# Building a minibinder around a loop tryptophan

A tryptophan sits on a loop of the peptidase inhibitor family I36 protein from Actinoplanes, next to a patch of strands. The starting minibinder, 82 residues long, laid two helices against this site and paired a short strand with one of the target's.

Target sequence: MSQVSSTARWVRAAAVTGLASSAVLFATSAPASANTNFNGTCEPSESCIWQGDIWEIAGWDYEGTDTNLSNNYYPRTGALVDNNSRGLTSRGSSCTAAWGNNYGSISNSTKVIRIVPGGVGRTLIDTTYDRVMSTHTWSC

Starting binder: EEDVSEDEDERRFLQRLFELQDEANEVAKNLDPREREEFEREFFKIMRRIVRSNRQRNEEETERLFREARDVIEKYRKKLRN

Folding the sequences together gives this model.
């Protein structure tokens, strides 16, 4: 159960998106919803990405924006998250979770999945979105 | 680009899974580390079986597995009271 949260979702999101000013990162203000146990759980207000289909193999969760998944690793398997997901879930309450296939702003991506509040999740298996996700953002 | 908001049956199913997970997490955070690891391993296996059973449209097995998951949660919750 020891997990390296060095990719700490809300802290990293603040660092990545706040280069000129760190004061306006919406996801960095998500309180105490961080999950320190990544054995396949997805906490309220988190978006989650799955190495297999939803709830399969390994999961990782995002309280905030992470525009570069290439430094995130599924804790249960050690596999890279970038370009290595087959399922998405979101427990956003008021903001839309957006996932895209290119690093950076969601506008850089040519393949985008949005999960509106209440939308909860999507399998990517056998779609053009399978194993392509590289960025996650929140749209409020 | 795809907007995911409109499959009501899948939405309700996933919401049931999230509610179940939330209950399990409340129990797990109060267990000692060894019992937490055992509980989370057992519970995660059942969660994966629920998802697969639902995908196979096996409603009877899916409901049985939801009951099994709640039984496991209750088993460990009772340890906290004793």
């Amino acid at each position: 159960m020891s997990q390296v949260s060095s990719t700490a979702r809300w802290v990293r999101a603040a660092a990545v998106t706040g280069l000129a000013s760190s004061a306006v990162l919406f996801a960095t203000s998500a309180p105490a919803s961080a999950n320190t146990n990544f054995n396949g759980t997805c906490e309220p207000s988190e978006s989650c990405i799955w190495q297999g289909d939803i709830w399969e193999i390994a999961g990782w969760d995002y309280e905030g924006t992470d525009t570069n998944l290439s430094n995130n690793y599924y804790p249960r398997t050690g596999a890279l998250v970038d370009n290595n997901s087959r399922g998405l879930t979101s427990r956003g309450s008021s903001c839309t979770a957006a996932w895209g296939n290119n690093y950076g702003s969601i506008s850089n991506s040519t393949k985008v999945i949005r999960i509106v509040p209440g939308g909860v999740g999507r399998t990517l298996i056998d779609t053009t979105y399978d194993r392509v996700m590289s960025t996650h953002t929140w749209s409020c | 680009e795809e907007d995911v908001s409109e499959d009501e049956d899948e939405r309700r199913f996933l919401q049931r899974l999230f509610e179940l997970q939330d209950e399990a997490n409340e129990v797990a955070k109060n267990l000692d580390p060894r019992e937490r690891e055992e509980f989370e391993r057992e519970f995660f296996k059942i969660m994966r079986r629920i998802v697969r059973s639902n995908r196979q449209r096996n409603e009877e097995e899916t409901e049985r597995l939801f009951r099994e998951a709640r039984d496991v949660i209750e088993k460990y919750r009772k340890k906290l009271r004793n």

All structures here were computed, so every effect on binding is a prediction rather than a measurement. Each mutant was compared with the current lead, initially the starting binder.

## The N-terminus and the helices around target Trp55

E1Q left predicted binding unchanged. Binder Glu1 had rested against target Val112 and formed a salt bridge with Arg114. In a shifted pose, glutamine made a backbone hydrogen bond to target Tyr129 instead, suggesting that the charge pair was dispensable.

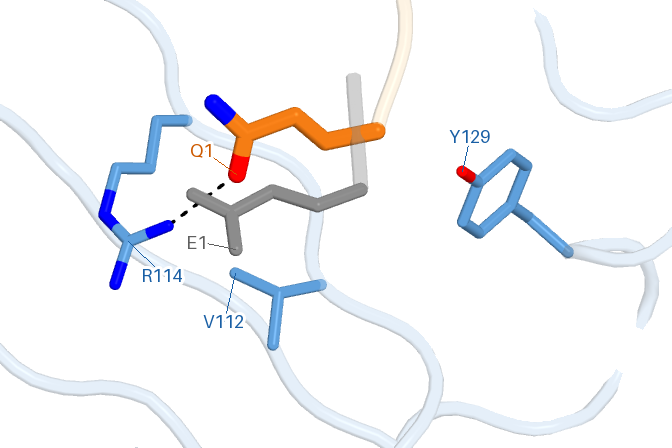
E1Q near target Val112, Arg114 and Tyr129, with the old binder overlaid on the new pose (old side chain gray, new orange, target blue). Each close-up shows one of several predicted models, with close polar atoms joined by dashes; the description keeps to bonds found in a majority of the models.

N25S, in the first helix, was predicted to be tolerated. Asparagine had only grazed target Thr41, and the shorter serine found no steady partner. The binder shifted and its Leu17 lost contact with target Trp55, at no apparent net cost.

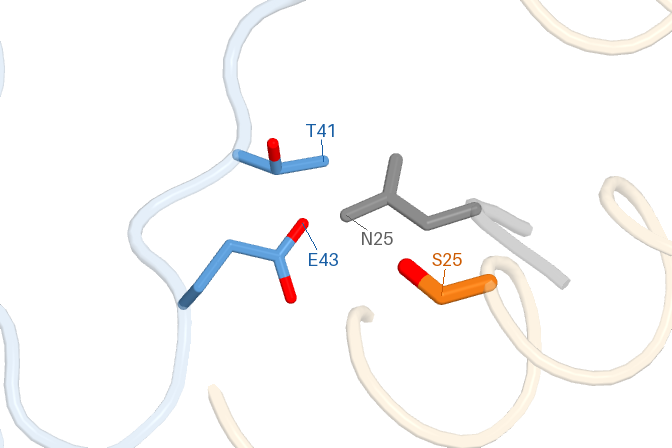
N25S with target Thr41 and Glu43.

Predicted binding also held level with V51M, in the second helix. Valine had touched target Trp55, and the longer methionine reached Ile54 too. The pose moved, bringing binder Asn25, Phe39 and Glu40 against target Phe38, but the added contacts brought no advantage.

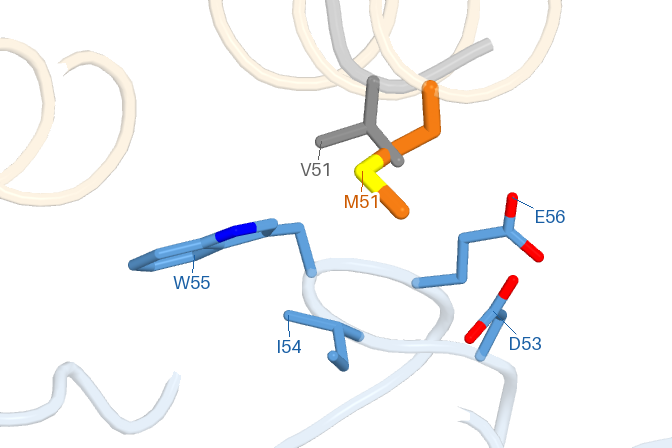
V51M with target Asp53, Ile54, Trp55 and Glu56.

L17R was predicted to be damaging. Leucine in the first helix had lain against target Trp55, and the mutant could not be placed reliably. A long, charged side chain probably suited this spot less well than a compact hydrophobic one.

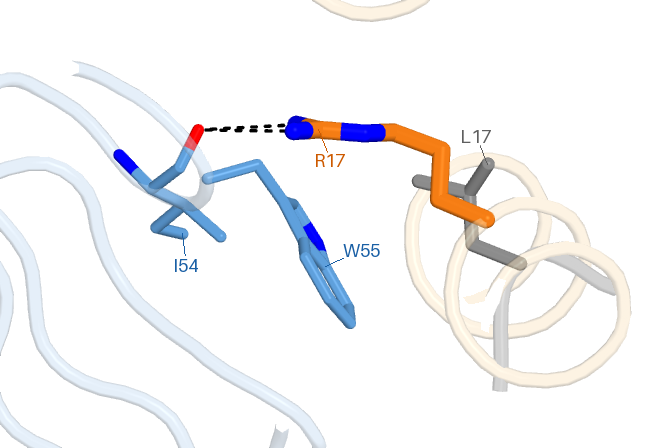
L17R with target Ile54 and Trp55.

With R52K, predicted binding stayed about the same. The second helix lost a salt bridge to target Glu56, as lysine made no lasting contact in the shifted pose. That pairing apparently contributed little.

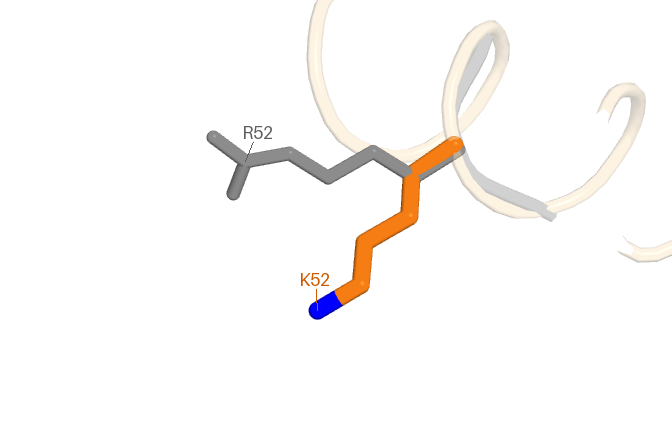
R52K, with the old binder overlaid on the new pose and no target residue near enough to draw.

N25T was predicted to be tolerated. Where asparagine had brushed target Thr41, threonine lightly touched Asn37, Phe38 and Glu43 as well. As the pose shifted, binder Glu40 met target Phe38, while binder Leu17 and Arg55 lost their packing on target Trp55 and Asp53, respectively.

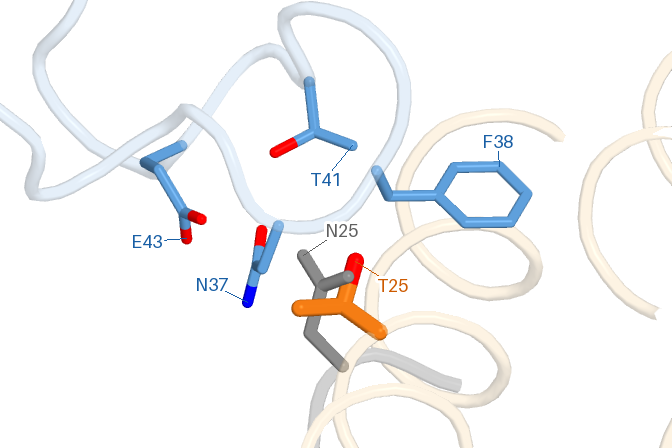
N25T with target Asn37, Phe38, Thr41 and Glu43.

## The hydrophobic patch and the neighboring loop

L14P reduced predicted binding. Leucine had nestled against target Ile54, Val120 and Gly121, and no dependable pose emerged with proline. Proline offers less hydrophobic reach and lacks the backbone NH that a helix needs, so it may have disturbed both packing and the first helix.

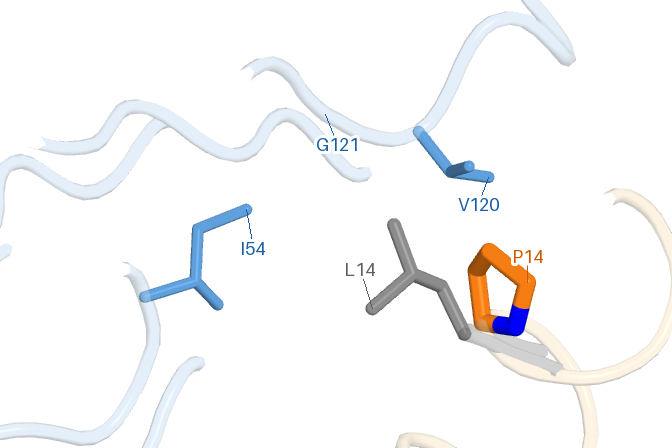
L14P overlaid on the earlier design's pose, with target Ile54, Val120 and Gly121.

E40R made no real difference to predicted binding. Glutamate on the second helix had hydrogen-bonded to target Asn39, whereas arginine had no consistent partner after the binder moved. The bond seemed expendable.

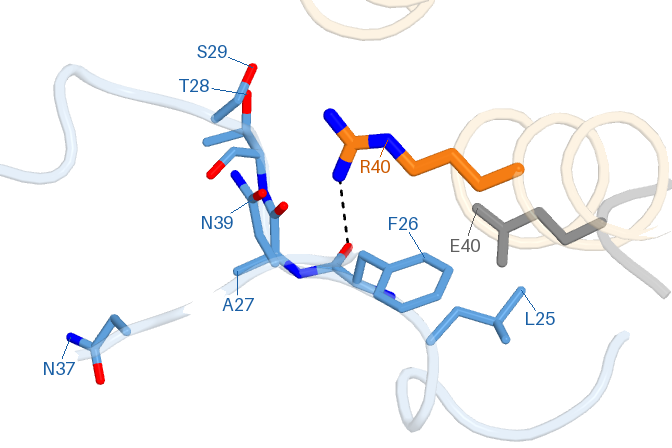
E40R with nearby target residues, including Asn37 and Asn39.

Q21L was inferior by the score. Glutamine in the first helix had packed against target Thr41 and Trp55 and hydrogen-bonded to the backbone of Cys42. The mutant's placement was uncertain, perhaps because leucine, though similar in size, cannot make side-chain hydrogen bonds.

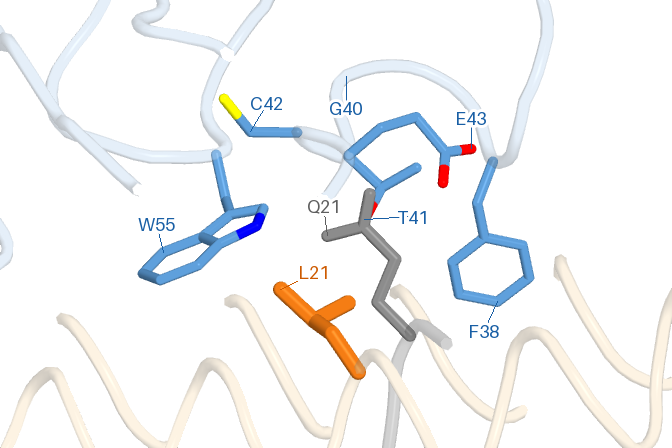
Q21L with target residues including Thr41, Cys42 and Trp55.

## The edges of the helical face

R48H was predicted to be advantageous. Arginine on the second helix had sat close to target Arg76, setting two positive charges together. The shorter, mostly neutral histidine packed against target Glu56 instead. In the new pose, binder Arg36 hydrogen-bonded to the backbone of target Thr36, and binder Phe44 reached target Ile57. Relief of charge repulsion was a plausible cause of the gain, and this mutant became the current lead.

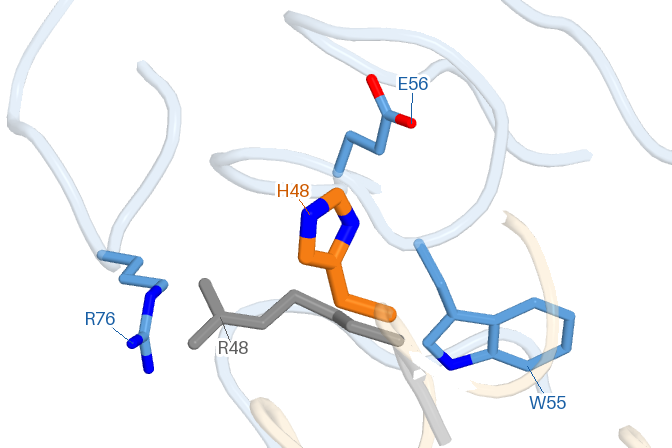
R48H with target Trp55, Glu56 and Arg76.

N25P sharply reduced predicted binding. In the current lead, binder Asn25 touched target Asn37 and Phe38 and hydrogen-bonded to Thr41, while proline gave no trustworthy pose. Since serine and threonine had been tolerated, albeit before R48H, a distorted helix seemed a likelier explanation than the loss of asparagine itself.

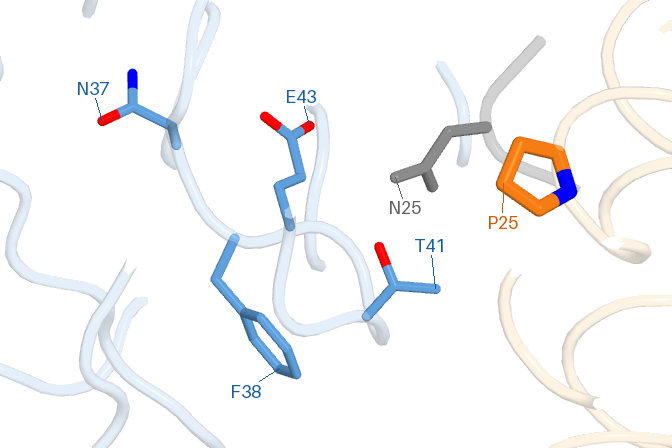
N25P with target Asn37, Phe38, Thr41 and Glu43.

## The first helix and the target's strands

F18D was predicted to be severely damaging. Phenylalanine had spanned target Cys42, Trp55, Thr89 and Arg91, and the mutant failed to settle convincingly. Aspartate might seem a match for the nearby arginine, but losing the ring and burying a charge probably outweighed any attraction.

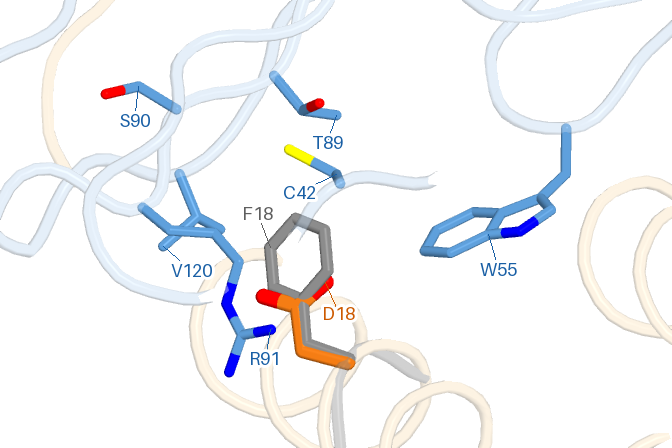
F18D overlaid on the earlier design's pose, with target residues including Cys42, Trp55, Thr89 and Arg91.

F18M was also far inferior by the score. It too lacked a reliable pose, even though methionine is hydrophobic. Together, the two substitutions suggested that this pocket needed the broad, rigid shape of an aromatic ring.

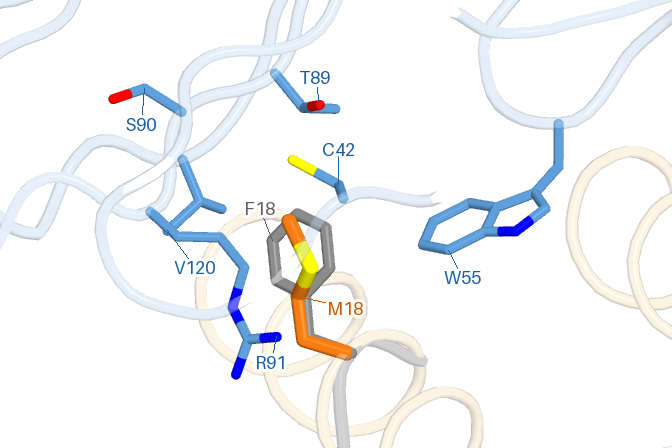
F18M overlaid on the earlier design's pose, with target residues including Cys42, Trp55, Thr89 and Arg91.

L14F greatly improved predicted binding. In the current lead, leucine touched target Val120 and Gly121 but no longer Ile54, and phenylalanine reached all of them. Binder Asp3, Phe44 and His48 gained contacts with target Arg114, Trp50 and Asp53, respectively, while binder Ser5 left target Val116 and binder Arg36 lost its bond to target Thr36. The larger ring probably filled the patch better while, unlike proline, preserving the helix. This mutant, which retained R48H, became the current lead.

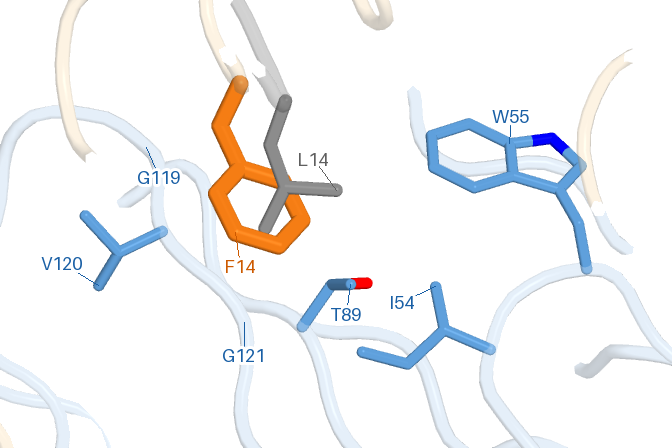
L14F with target residues including Ile54, Val120 and Gly121.

## Beside target Thr41 and Trp55

Predicted binding fell with Q21E. Binder Gln21 now rested on target Thr41 and hydrogen-bonded to Trp55. Glutamate kept both interactions and added packing on both Trp55 and Cys42, plus a bond to the Cys42 backbone, while binder Phe14 reached Trp55. These contacts did not explain the loss, though burying a charge may have been costly. Alongside Q21L, it suggested a preference for a polar but neutral side chain.

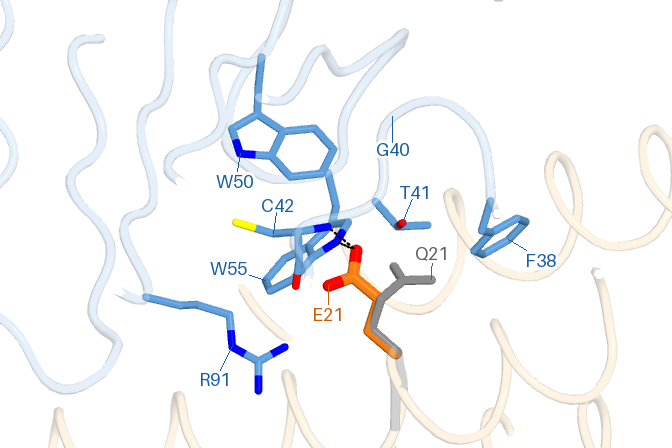
Q21E with target residues including Thr41, Cys42 and Trp55.

F44N was predicted to be tolerated. Phenylalanine on the second helix had touched target Thr41, Trp50, Trp55 and Arg76, whereas asparagine kept only Trp55. Binder Phe14 gained contact with Trp55, binder Arg41 approached the like-charged target Arg76, and binder Ala28 left target Phe38. Why so much lost packing cost so little was unclear. The substitution was not carried forward.

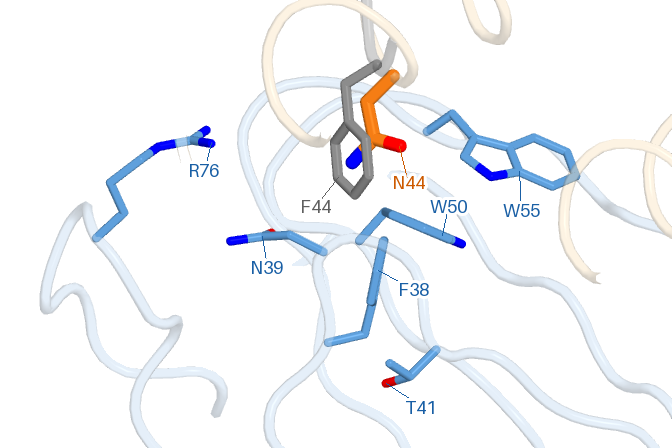
F44N with target residues including Thr41, Trp50, Trp55 and Arg76.

## What this target wants

The best design carried R48H and L14F. It was far superior to the start by the score, with a confidently modeled interface.

Final binder: EEDVSEDEDERRFFQRLFELQDEANEVAKNLDPREREEFEREFFKIMHRIVRSNRQRNEEETERLFREARDVIEKYRKKLRN

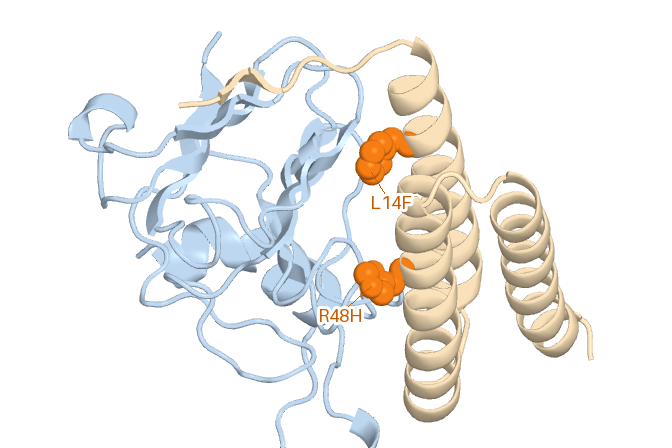
The final complex, with the target pale blue, the binder pale orange and the side chains that differ from the start as orange spheres.

The predictions favored a binder whose first helix carried the interface: Phe14 against target Ile54, Val120 and Gly121, hydrophobic Leu17 on target Trp55, aromatic Phe18 between target Trp55 and Arg91, and a neutral, polar Gln21 beside target Thr41. On the second helix, they favored histidine at position 48 over an arginine facing target Arg76. The binder's Glu2 and Val4 paired with the target's strand around Arg114 in both the starting and final models, but were never varied.

Binder positions 1, 25, 40, 44, 51 and 52 each accepted at least one substitution without predicted gain or loss. The models argued against proline at 14 or 25, the charges tried at 17, 18 and 21, leucine at 21, and trading the ring at 18 for a flexible hydrophobic chain.